# Antibody edits against a fungal cupin

The target is a cupin type-2 domain-containing protein from the leotiomyceta fungi, possibly one domain of a longer chain.

Target sequence: MPESTIIEGSSNGGNTTSQPTATFTGNVYVDLIHKDDQAAIANVTFTPCARTHWHTHGQGQFLKVVAGAGWICDKGSQPRRIKTGDVIWAPAGTTHWHGADDGSILTHLVVGLGNTTWHDAVTDEEYGNKQ

Starting antibody Fv: VH: EVKLEESGGGLVQPGGSMKLSCVASGITFSDYHMSWVRQSPEKGLEWVAEIRTKSNDYATHYAASVKGRFTISRDDSKSSVYLQMNNLRPEDTGIYYCTTTKQDYNYFLYWGQGTSLTVSS VL: DIVLTQSPASLAVSLGQRATISCRASESEADLFSNNFNWFQQRPGQPPKLLIYATYKLASGVPARFSGSGSGTDFSLNIHPMEEDDTAMYFCQQQAGPRRTFGGGTKLEIK

Predicted structure:
């Protein structure tokens, strides 16, 4: 019988903070909370100007901004500002990037569903379009 | 039955050029990212280049060792992927495999039998 | 690029026993939404064949005596029980962003 799991906020599910470099630009810190075949749950903190590479979530992605401000950009569209309290739902197959503003950190909770396909880094020119 | 058939390998002198081809059958080719992976006794397996599907704008990616010298391309109407190799060096010698990743997956599933490239004087 | 270091380079295992092959990555890929660690088998004169994807998932047609495990920087391929047909080279492989790297390979044979 499957059961619900309670993960204490202060423990980060027993995980230490990581700093991935292969799929992010700038300094980004990940506090993994939970990961299984269906979903990954984490808090992610971006330093100013830091951002994800372009990526696609096979079954969608939920974001909740818990601190600071930043940007999200769907492929083919202009960047849109996101800030503390905002909730973002990216449907299955959405290709986008997200990250911190040049004047703020960004921390968000993420729930990623399904596989992630990573694409190229977001260039400084592409990031600059946020203006 | 899925089949990938490479061709175009052979002997070439340093500084020369060669174009490899790979024809796929038994799959819906337009759903697959296509890659070249090479193998030599000294370096083992080495991913060389990728070209993604039309829905990914045919984006290309290259290993640092070949960037600027090799160009990957595809023709979905012919179920074919190509590797144009310029300014060849002895270290490019090896067996070149054509291989696939189905869109949204992160593993090489189908492989060809390979075509041999020798770069020497 | 992430460098993958396989060990041992060569391994001889008695029929029916357990073979374990290790692969260490030079960096942890803490990608929240992907699991990009794979294992390949290559018999002499043949192309590589996918065995394990996403660290532990068996590719279609691969028998249950193969298993994979690991996280962070440390990954393993386990074969139990060892059979004659398992004599081959084995390669780990990881994808970080669009780039892929392979381990140096492990030659596995019957003792």
């Amino acid at each position: 019988m499957p059961e619900s799991t309670i993960i204490e906020g202060s423990s980060n599910g027993g995980n230490t903070t990581s700093q991935p470099t292969a799929t992010f630009t700038g300094n980004v810190y990940v506090d993994l909370i939970h990961k299984d075949d269906q979903a990954a749950i984490a808090n992610v903190t971006f330093t100013p100007c830091a951002r994800t590479h372009w990526h696609t979530h096979g079954q969608g992605q939920f974001l909740k901004v818990v601190a600071g401000a930043g940007w999200i950009c769907d492929k083919g569209s202009q960047p849109r500002r996101i800030k503390t309290g905002d909730v973002i739902w990216a449907p299955a197959g959405t290709t986008h990037w997200h990250g911190a503003d040049d004047g703020s950190i960004l921390t968000h909770l993420v729930v990623g569903l399904g596989n992630t396909t990573w694409h190229d880094a977001v260039t400084d020119e592409e990031y600059g379009n946020k203006q | 039955e899925v089949k990938l058939e490479e061709s175009g390998g052979g002997l070439v002198q340093p500084g020369g050029s060669m174009k490899l081809s790979c024809v796929a059958s038994g799959i819906t080719f337009s759903d697959y990212h296509m890659s070249w992976v090479r193998q030599s006794p000294e370096k083992g397996l080495e991913w060389v280049a990728e070209i993604r599907t039309k829905s990914n704008d045919y984006a290309t990616h290259y290993a640092a060792s070949v960037k600027g010298r090799f160009t990957i391309s595809r023709d979905d109407s012919k179920s074919s992927v190509y590797l144009q190799m310029n300014n060849l060096r002895p270290e490019d010698t090896g067996i070149y495999y054509c291989t696939t990743t189905k869109q949204d997956y992160n593993y090489f599933l189908y492989w060809g039998q390979g075509t041999s490239l020798t770069v020497s004087s | 690029d992430i460098v993958l270091t396989q060990s041992p380079a060569s391994l001889a295992v008695s029929l029916g026993q357990r073979a374990t092959i290790s692969c260490r990555a030079s960096e942890s890929e803490a990608d929240l939404f992907s699991n990009n660690f794979n294992w390949f088998q290559q018999r002499p004169g043949q192309p590589p064949k996918l065995l394990i994807y996403a660290t532990y998932k068996l590719a279609s047609g691969v028998p249950a005596r193969f298993s994979g495990s690991g996280s962070g920087t440390d990954f393993s391929l386990n074969i139990h029980p060892m059979e004659e047909d398992d004599t081959a080279m084995y390669f780990c492989q990881q994808q970080a962003g669009p780039r892929r790297t392979f381990g140096g390979g492990t030659k596995l044979e019957i003792k």

The site combines a largely nonpolar strand surface (target Val30, Ala40, Val110), the strand from Thr116 to Asp120, and charged Lys35, Asp37 and Lys75. Numbering is sequential along each chain. All structures and binding effects here are computed, not measured.

## Light-chain CDR-L1 and its neighbors

The first variant carries light-chain Leu32→Asp, replacing a side chain that rests against target Val30. It is predicted to bind more weakly than the start. No reliable pose emerges, but a charge is probably costly on this nonpolar surface.

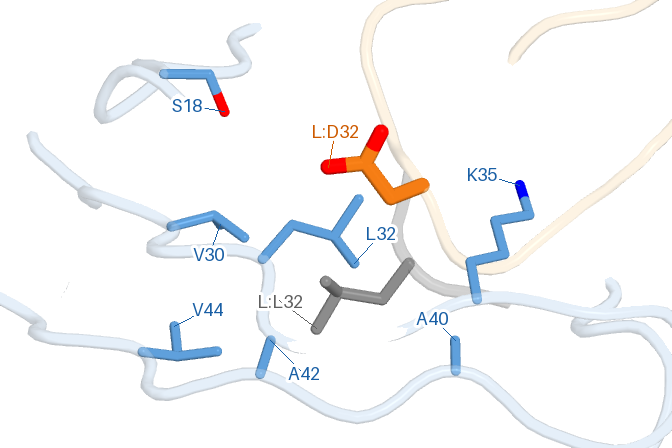
Light-chain Leu32→Asp, old side chain gray and new orange, with target Val30, Ala40 and Ala42 in blue. Dashes in these pictures mark polar contacts in a single prediction; a bond that most other predictions lack is treated as absent in the text.

The next variant combines light-chain Asp31→Ile, Phe33→Thr and Ser34→Ala. Asp31 touches and hydrogen-bonds to target Trp118, Phe33 lies against target Ala40, His57, Val110 and Gly112, and the backbones of Asp31 and Ser34 bond to target Lys35. Predicted affinity decreases. The pose is uncertain; losing the aromatic ring or the bond to Trp118 could be responsible.

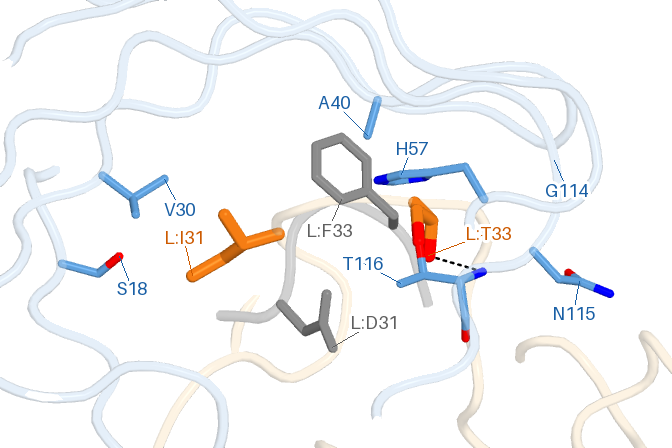
Light-chain Phe33→Thr and Asp31→Ile with target Val30, Ala40 and His57.

Light-chain Ala30→Pro, Leu32→Ile and Gly97→Gln come together. Ala30 grazes target Pro20, Leu32 meets target Val30, and Gly97 in CDR-L3 skims target Ala22, Thr23 and Trp118. The calculation strongly disfavors the set and gives no dependable pose. Glutamine may crowd the space beside the glycine, though its effect is not isolated.

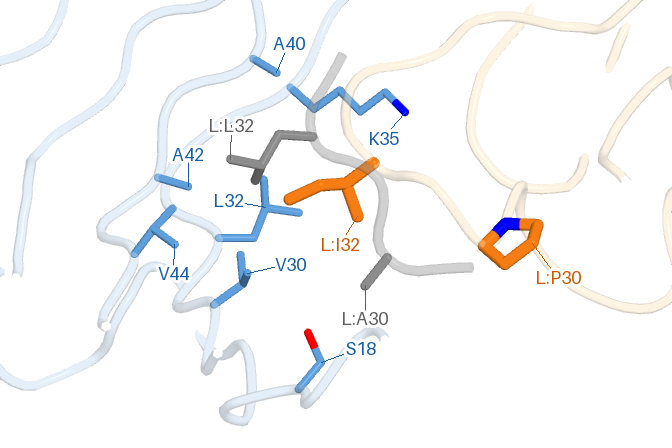
Light-chain Leu32→Ile and Ala30→Pro with target Val30, Leu32 and Lys35.

Light-chain Ser34→Pro alters a residue whose backbone hydrogen-bonds to target Lys35. This edit is expected to reduce affinity sharply. The complex cannot be placed with confidence, but proline lacks an amide hydrogen and restricts the backbone, so it plausibly disrupts the loop's bonding.

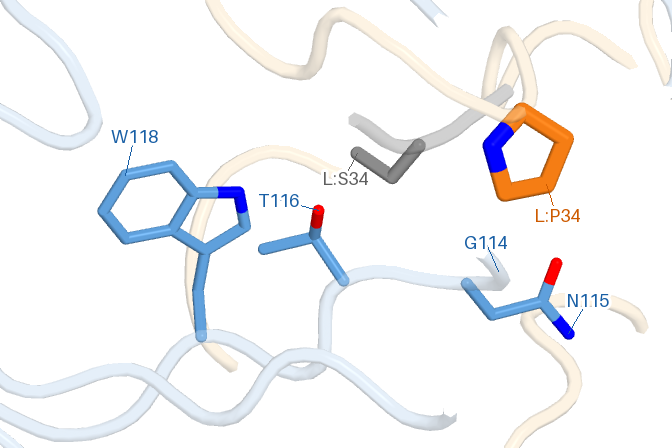
Light-chain Ser34→Pro with target Asn115, Thr116 and Trp118.

Light-chain Ala30→Pro and Leu32→Ile, beside target Pro20 and Val30, return with light-chain Gln95→Lys, at a position without lasting target contact. Predicted affinity decreases, leaving the start as the best design so far. Pro30 brushes target Pro20 and Thr23, Ile32 meets target Val30 and Leu32 and bonds through its backbone to target Lys35, and Lys95 finds no partner. These contacts do not explain the loss.

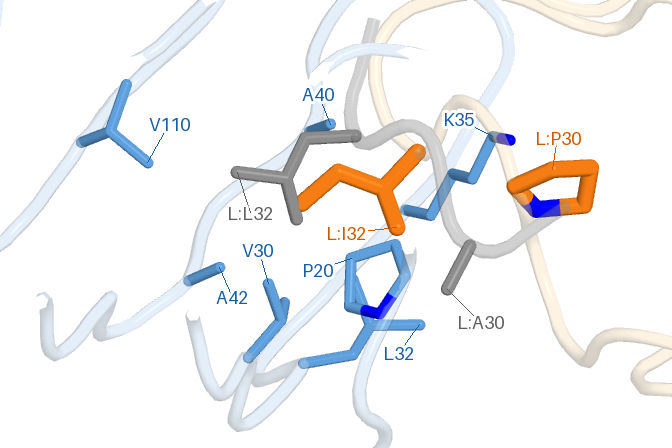
Light-chain Leu32→Ile and Ala30→Pro with target Pro20, Val30, Leu32 and Lys35.

## Around the target strand from Thr116 to Asp120

Light-chain Pro98→Ile changes a CDR-L3 residue that only grazes target Trp118, His119 and Asp120. The variant is predicted to bind much more tightly and becomes the best design so far. Ile98 settles against target His119, while light-chain Glu29 gains contact with target Pro20 and a hydrogen bond to the Thr21 backbone. The gain may come from closer packing, from freeing the loop of proline's constraint, or both.

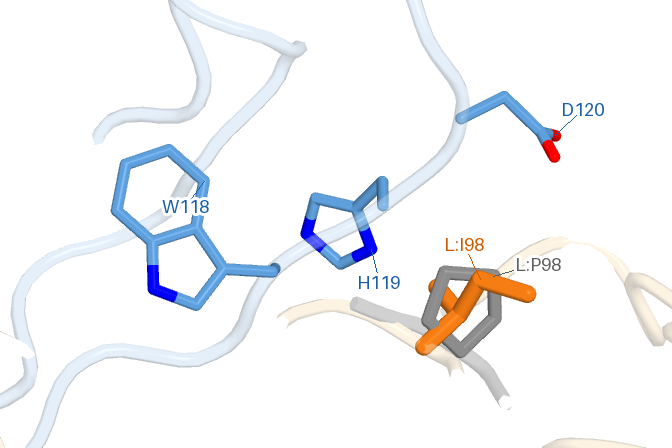
Light-chain Pro98→Ile with target Trp118, His119 and Asp120.

On that design come heavy-chain Asp57→Glu and Asn106→Lys, with light-chain Ile98→Leu. The old residues respectively form a salt bridge with target Lys75, bond to the target Thr116 backbone and touch target His119. Predicted affinity is about the same, and the edits are not kept. Each replacement preserves its predecessor's interaction, which probably explains the tie, although light-chain Arg99 also reaches target Thr21 and Ala22.

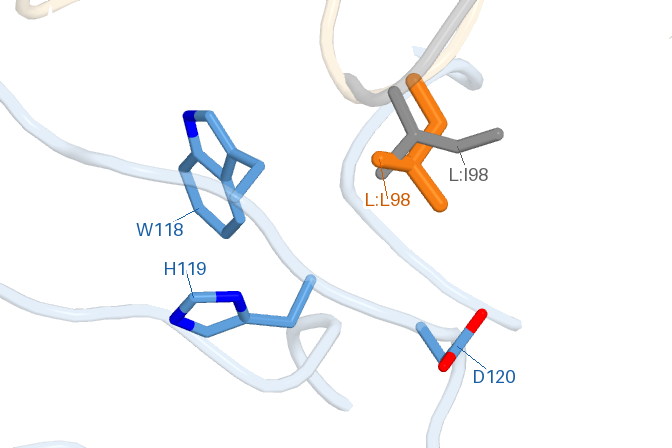
Light-chain Ile98→Leu with target Trp118, His119 and Asp120.

Heavy-chain His33→Phe replaces a CDR-H1 residue with no consistent target contact. The edit is expected to enhance affinity and is carried forward. Phe33 and heavy-chain Gln103 now lie against target Thr117, and heavy-chain Asp104 hydrogen-bonds to it. The nonpolar ring likely suits threonine's methyl group and may help position CDR-H3.

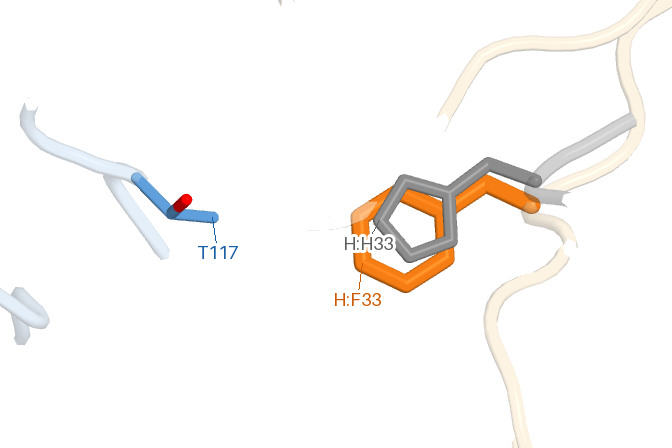
Heavy-chain His33→Phe with target Thr117.

Another variant joins light-chain Asp31→Ser, Tyr56→Phe and Gly97→Leu. Asp31 bonds to target Lys35 and Trp118, Tyr56 touches and bonds to target Asp37, and Gly97 skims target Ala22, Thr23 and Trp118. Predicted affinity decreases greatly. Ser31 keeps only the backbone bond to Lys35, Phe56 leaves Asp37, and Leu97 presses against Ala22. Light-chain Leu32 and Phe33 gain nonpolar contacts, but heavy-chain Gln103 and Asp104 release target Thr117. The lost hydrogen bonds probably outweigh the added packing.

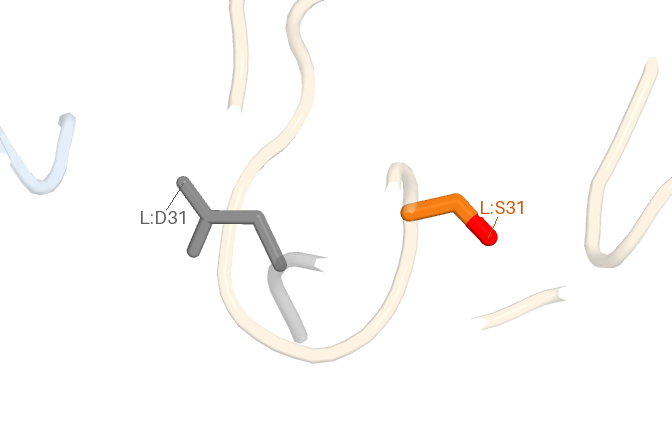
Light-chain Asp31→Ser, with the old binder laid onto the new pose and no target residue near enough to draw.

Heavy-chain Gln103→Glu puts a charge on a residue resting against target Thr117. The calculation shows no clear preference, so glutamine stays. Glu103 keeps the contact and adds a backbone hydrogen bond to Thr117, while heavy-chain Asp104 loses its bonds to target Asn115 and Thr117. The changes may cancel.

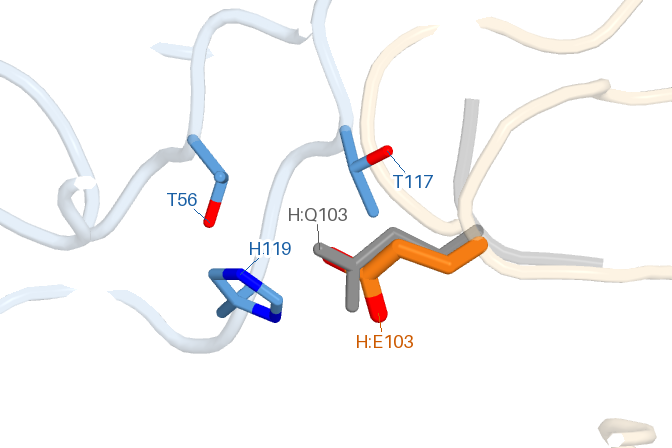
Heavy-chain Gln103→Glu with target Thr56, Thr117 and His119.

Heavy-chain Gln103→Glu, beside target Thr117, is then combined with light-chain Ala30→Pro and Ser34→Asn. Here Ala30 grazes target Thr23, and Ser34 bonds to target Lys35 and the Thr116 backbone. The variant is favored by the calculation, and all three edits enter the best design so far. Asn34 keeps serine's bonds and also fits against Thr116, Glu103 bonds to Thr117, and Pro30 brushes target Pro20, Ala22 and Thr23. Light-chain Glu27 engages target Thr21, while heavy-chain Asp104 and Asn106 lose bonds to the strand. Since Glu103 alone changes little, Asn34 is a plausible contributor, but no variant isolates it.

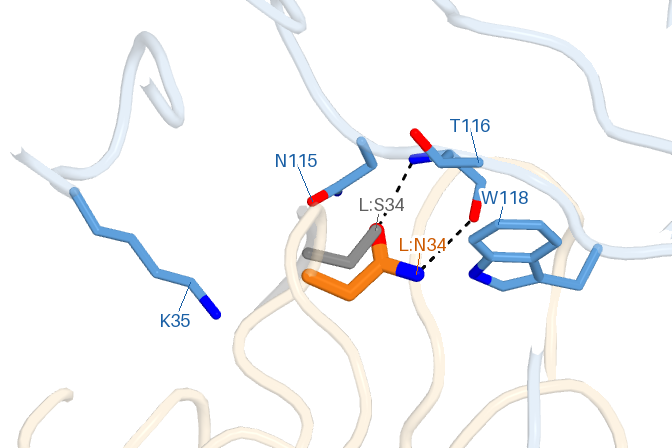
Light-chain Ser34→Asn with target Lys35, Asn115, Thr116 and Trp118.

Light-chain Ile98→Thr edits a residue that by now only skims target Trp118, His119 and Asp120. Predicted affinity holds roughly level, and isoleucine is retained. Thr98 grazes Trp118 and His119; heavy-chain Glu103 loses its bond to target Thr117, and light-chain Asp31 its packing against Trp118. Tolerance of both threonine and leucine suggests that removing proline matters more here than hydrophobic bulk.

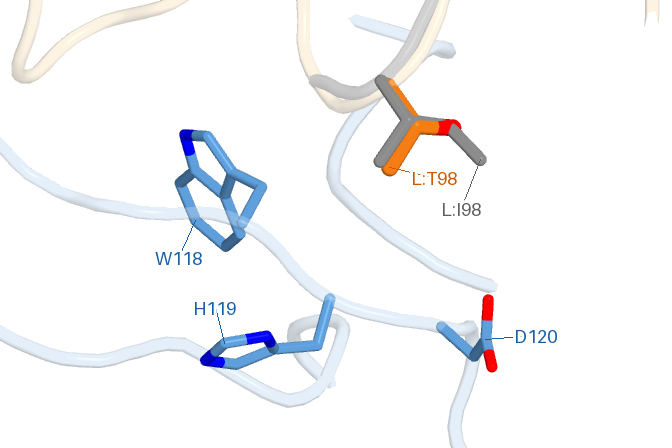
Light-chain Ile98→Thr with target Trp118, His119 and Asp120.

## The nonpolar surface and surrounding contacts

Light-chain Leu32→Gln, Phe33→His and Gly97→Met are made together. Leu32 covers target Val30, Ala40 and Ala42, Phe33 sits among target His57, Val110, Gly112, Thr116 and Trp118, and Gly97 lies near target Ala22. The variant is predicted to bind far more weakly. Gln32 retains only Val30, His33 shifts toward target Ala39, Ala40 and the Gly112–Asn115 stretch, bonding to Gly114 and Thr116, and Met97 meets Ala22. The new polar bonds probably cannot replace the hydrophobic fit, though bulk at position 97 may also hurt.

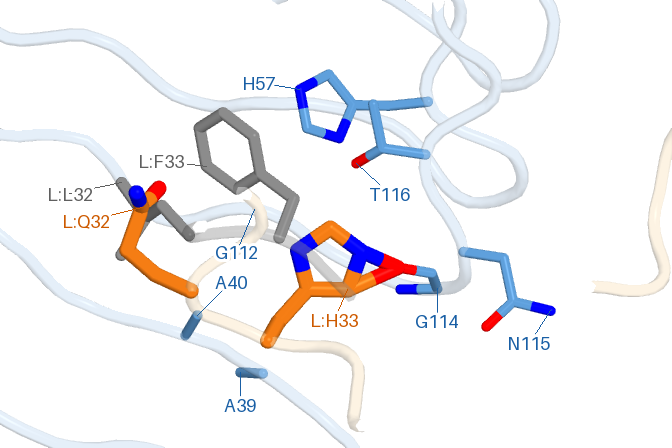
Light-chain Phe33→His and Leu32→Gln with target Ala40, His57, Gly114 and Thr116.

Light-chain Leu32→Ile is now made alone, at the contact with target Val30, Ala40 and Ala42. Predicted affinity is essentially unchanged, and leucine stays. Ile32 touches target Val30 and Leu32 and keeps the backbone bond to target Lys35, while light-chain Phe33 picks up Ala40. Either aliphatic shape seems adequate, suggesting that the earlier losses involving Ile32 owe more to its companion edits or background.

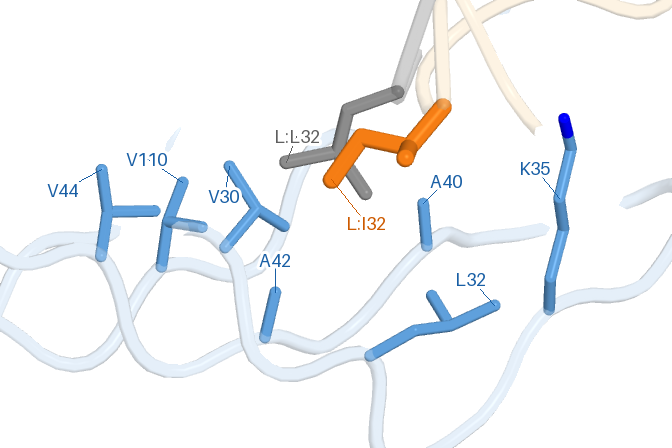
Light-chain Leu32→Ile with target Val30, Leu32, Ala40 and Ala42.

Heavy-chain Asp57→Lys accompanies light-chain Asn35→Ser and Ile98→Pro. Asp57 pairs with target Lys75, Asn35 brushes target Lys35, and Ile98 skims target Trp118 through Asp120. The combination is strongly disfavored by the calculation. No trustworthy pose results; repulsion from Lys75 and the restored proline are both likely causes.

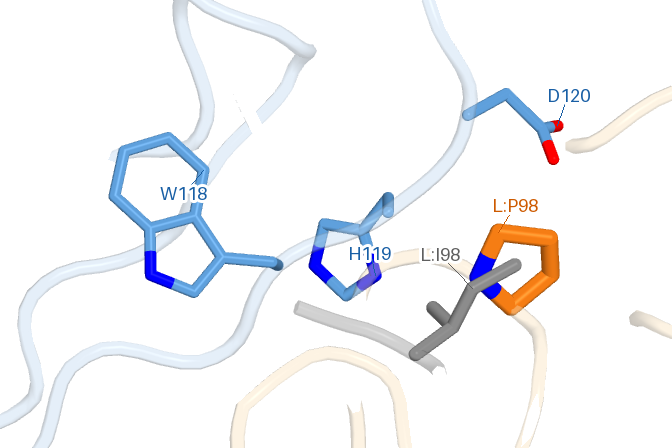
Light-chain Ile98→Pro with target Trp118, His119 and Asp120.

## The whole interface

The best design overall carries heavy-chain His33→Phe and Gln103→Glu, plus light-chain Ala30→Pro, Ser34→Asn and Pro98→Ile. It is predicted to bind much more tightly than the start, with a confidently modelled interface.

Final sequence: VH: EVKLEESGGGLVQPGGSMKLSCVASGITFSDYFMSWVRQSPEKGLEWVAEIRTKSNDYATHYAASVKGRFTISRDDSKSSVYLQMNNLRPEDTGIYYCTTTKEDYNYFLYWGQGTSLTVSS VL: DIVLTQSPASLAVSLGQRATISCRASESEPDLFNNNFNWFQQRPGQPPKLLIYATYKLASGVPARFSGSGSGTDFSLNIHPMEEDDTAMYFCQQQAGIRRTFGGGTKLEIK

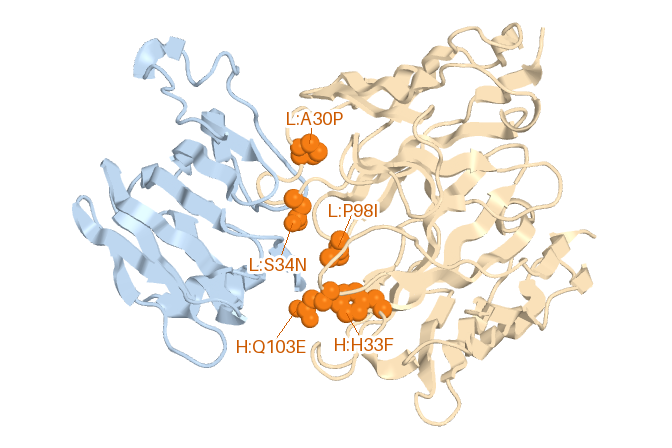
The final complex, target pale blue and binder pale orange, with side chains that differ from the start as orange spheres.

The predictions favor a binder centered on light-chain CDR-L1: an aliphatic residue at 32 and phenylalanine at 33 on the nonpolar surface, aspartate at 31 for target Trp118, and asparagine or serine at 34 for target Lys35 and Thr116. Along that strand of the target, they favor phenylalanine at heavy-chain 33, glutamine or glutamate at heavy-chain 103, and isoleucine, leucine or threonine at light-chain 98.

Polar partners complete the modelled interface. Heavy-chain Arg52, an acidic residue at 57 and His61 meet target His119, Lys75 and Asp120, respectively. Light-chain Glu27 and Glu29 meet target Thr21 and Lys35, while light-chain Tyr56 and Lys57 share target Asp37.

The calculation argues against aspartate at light-chain 32 and proline at light-chain 34 or 98. On the weaker evidence of combined edits, it also disfavors polar replacements for light-chain Phe33, enlarging light-chain Gly97, removing the hydrogen-bonding groups of light-chain Asp31 and Tyr56, and placing a positive charge opposite target Lys75.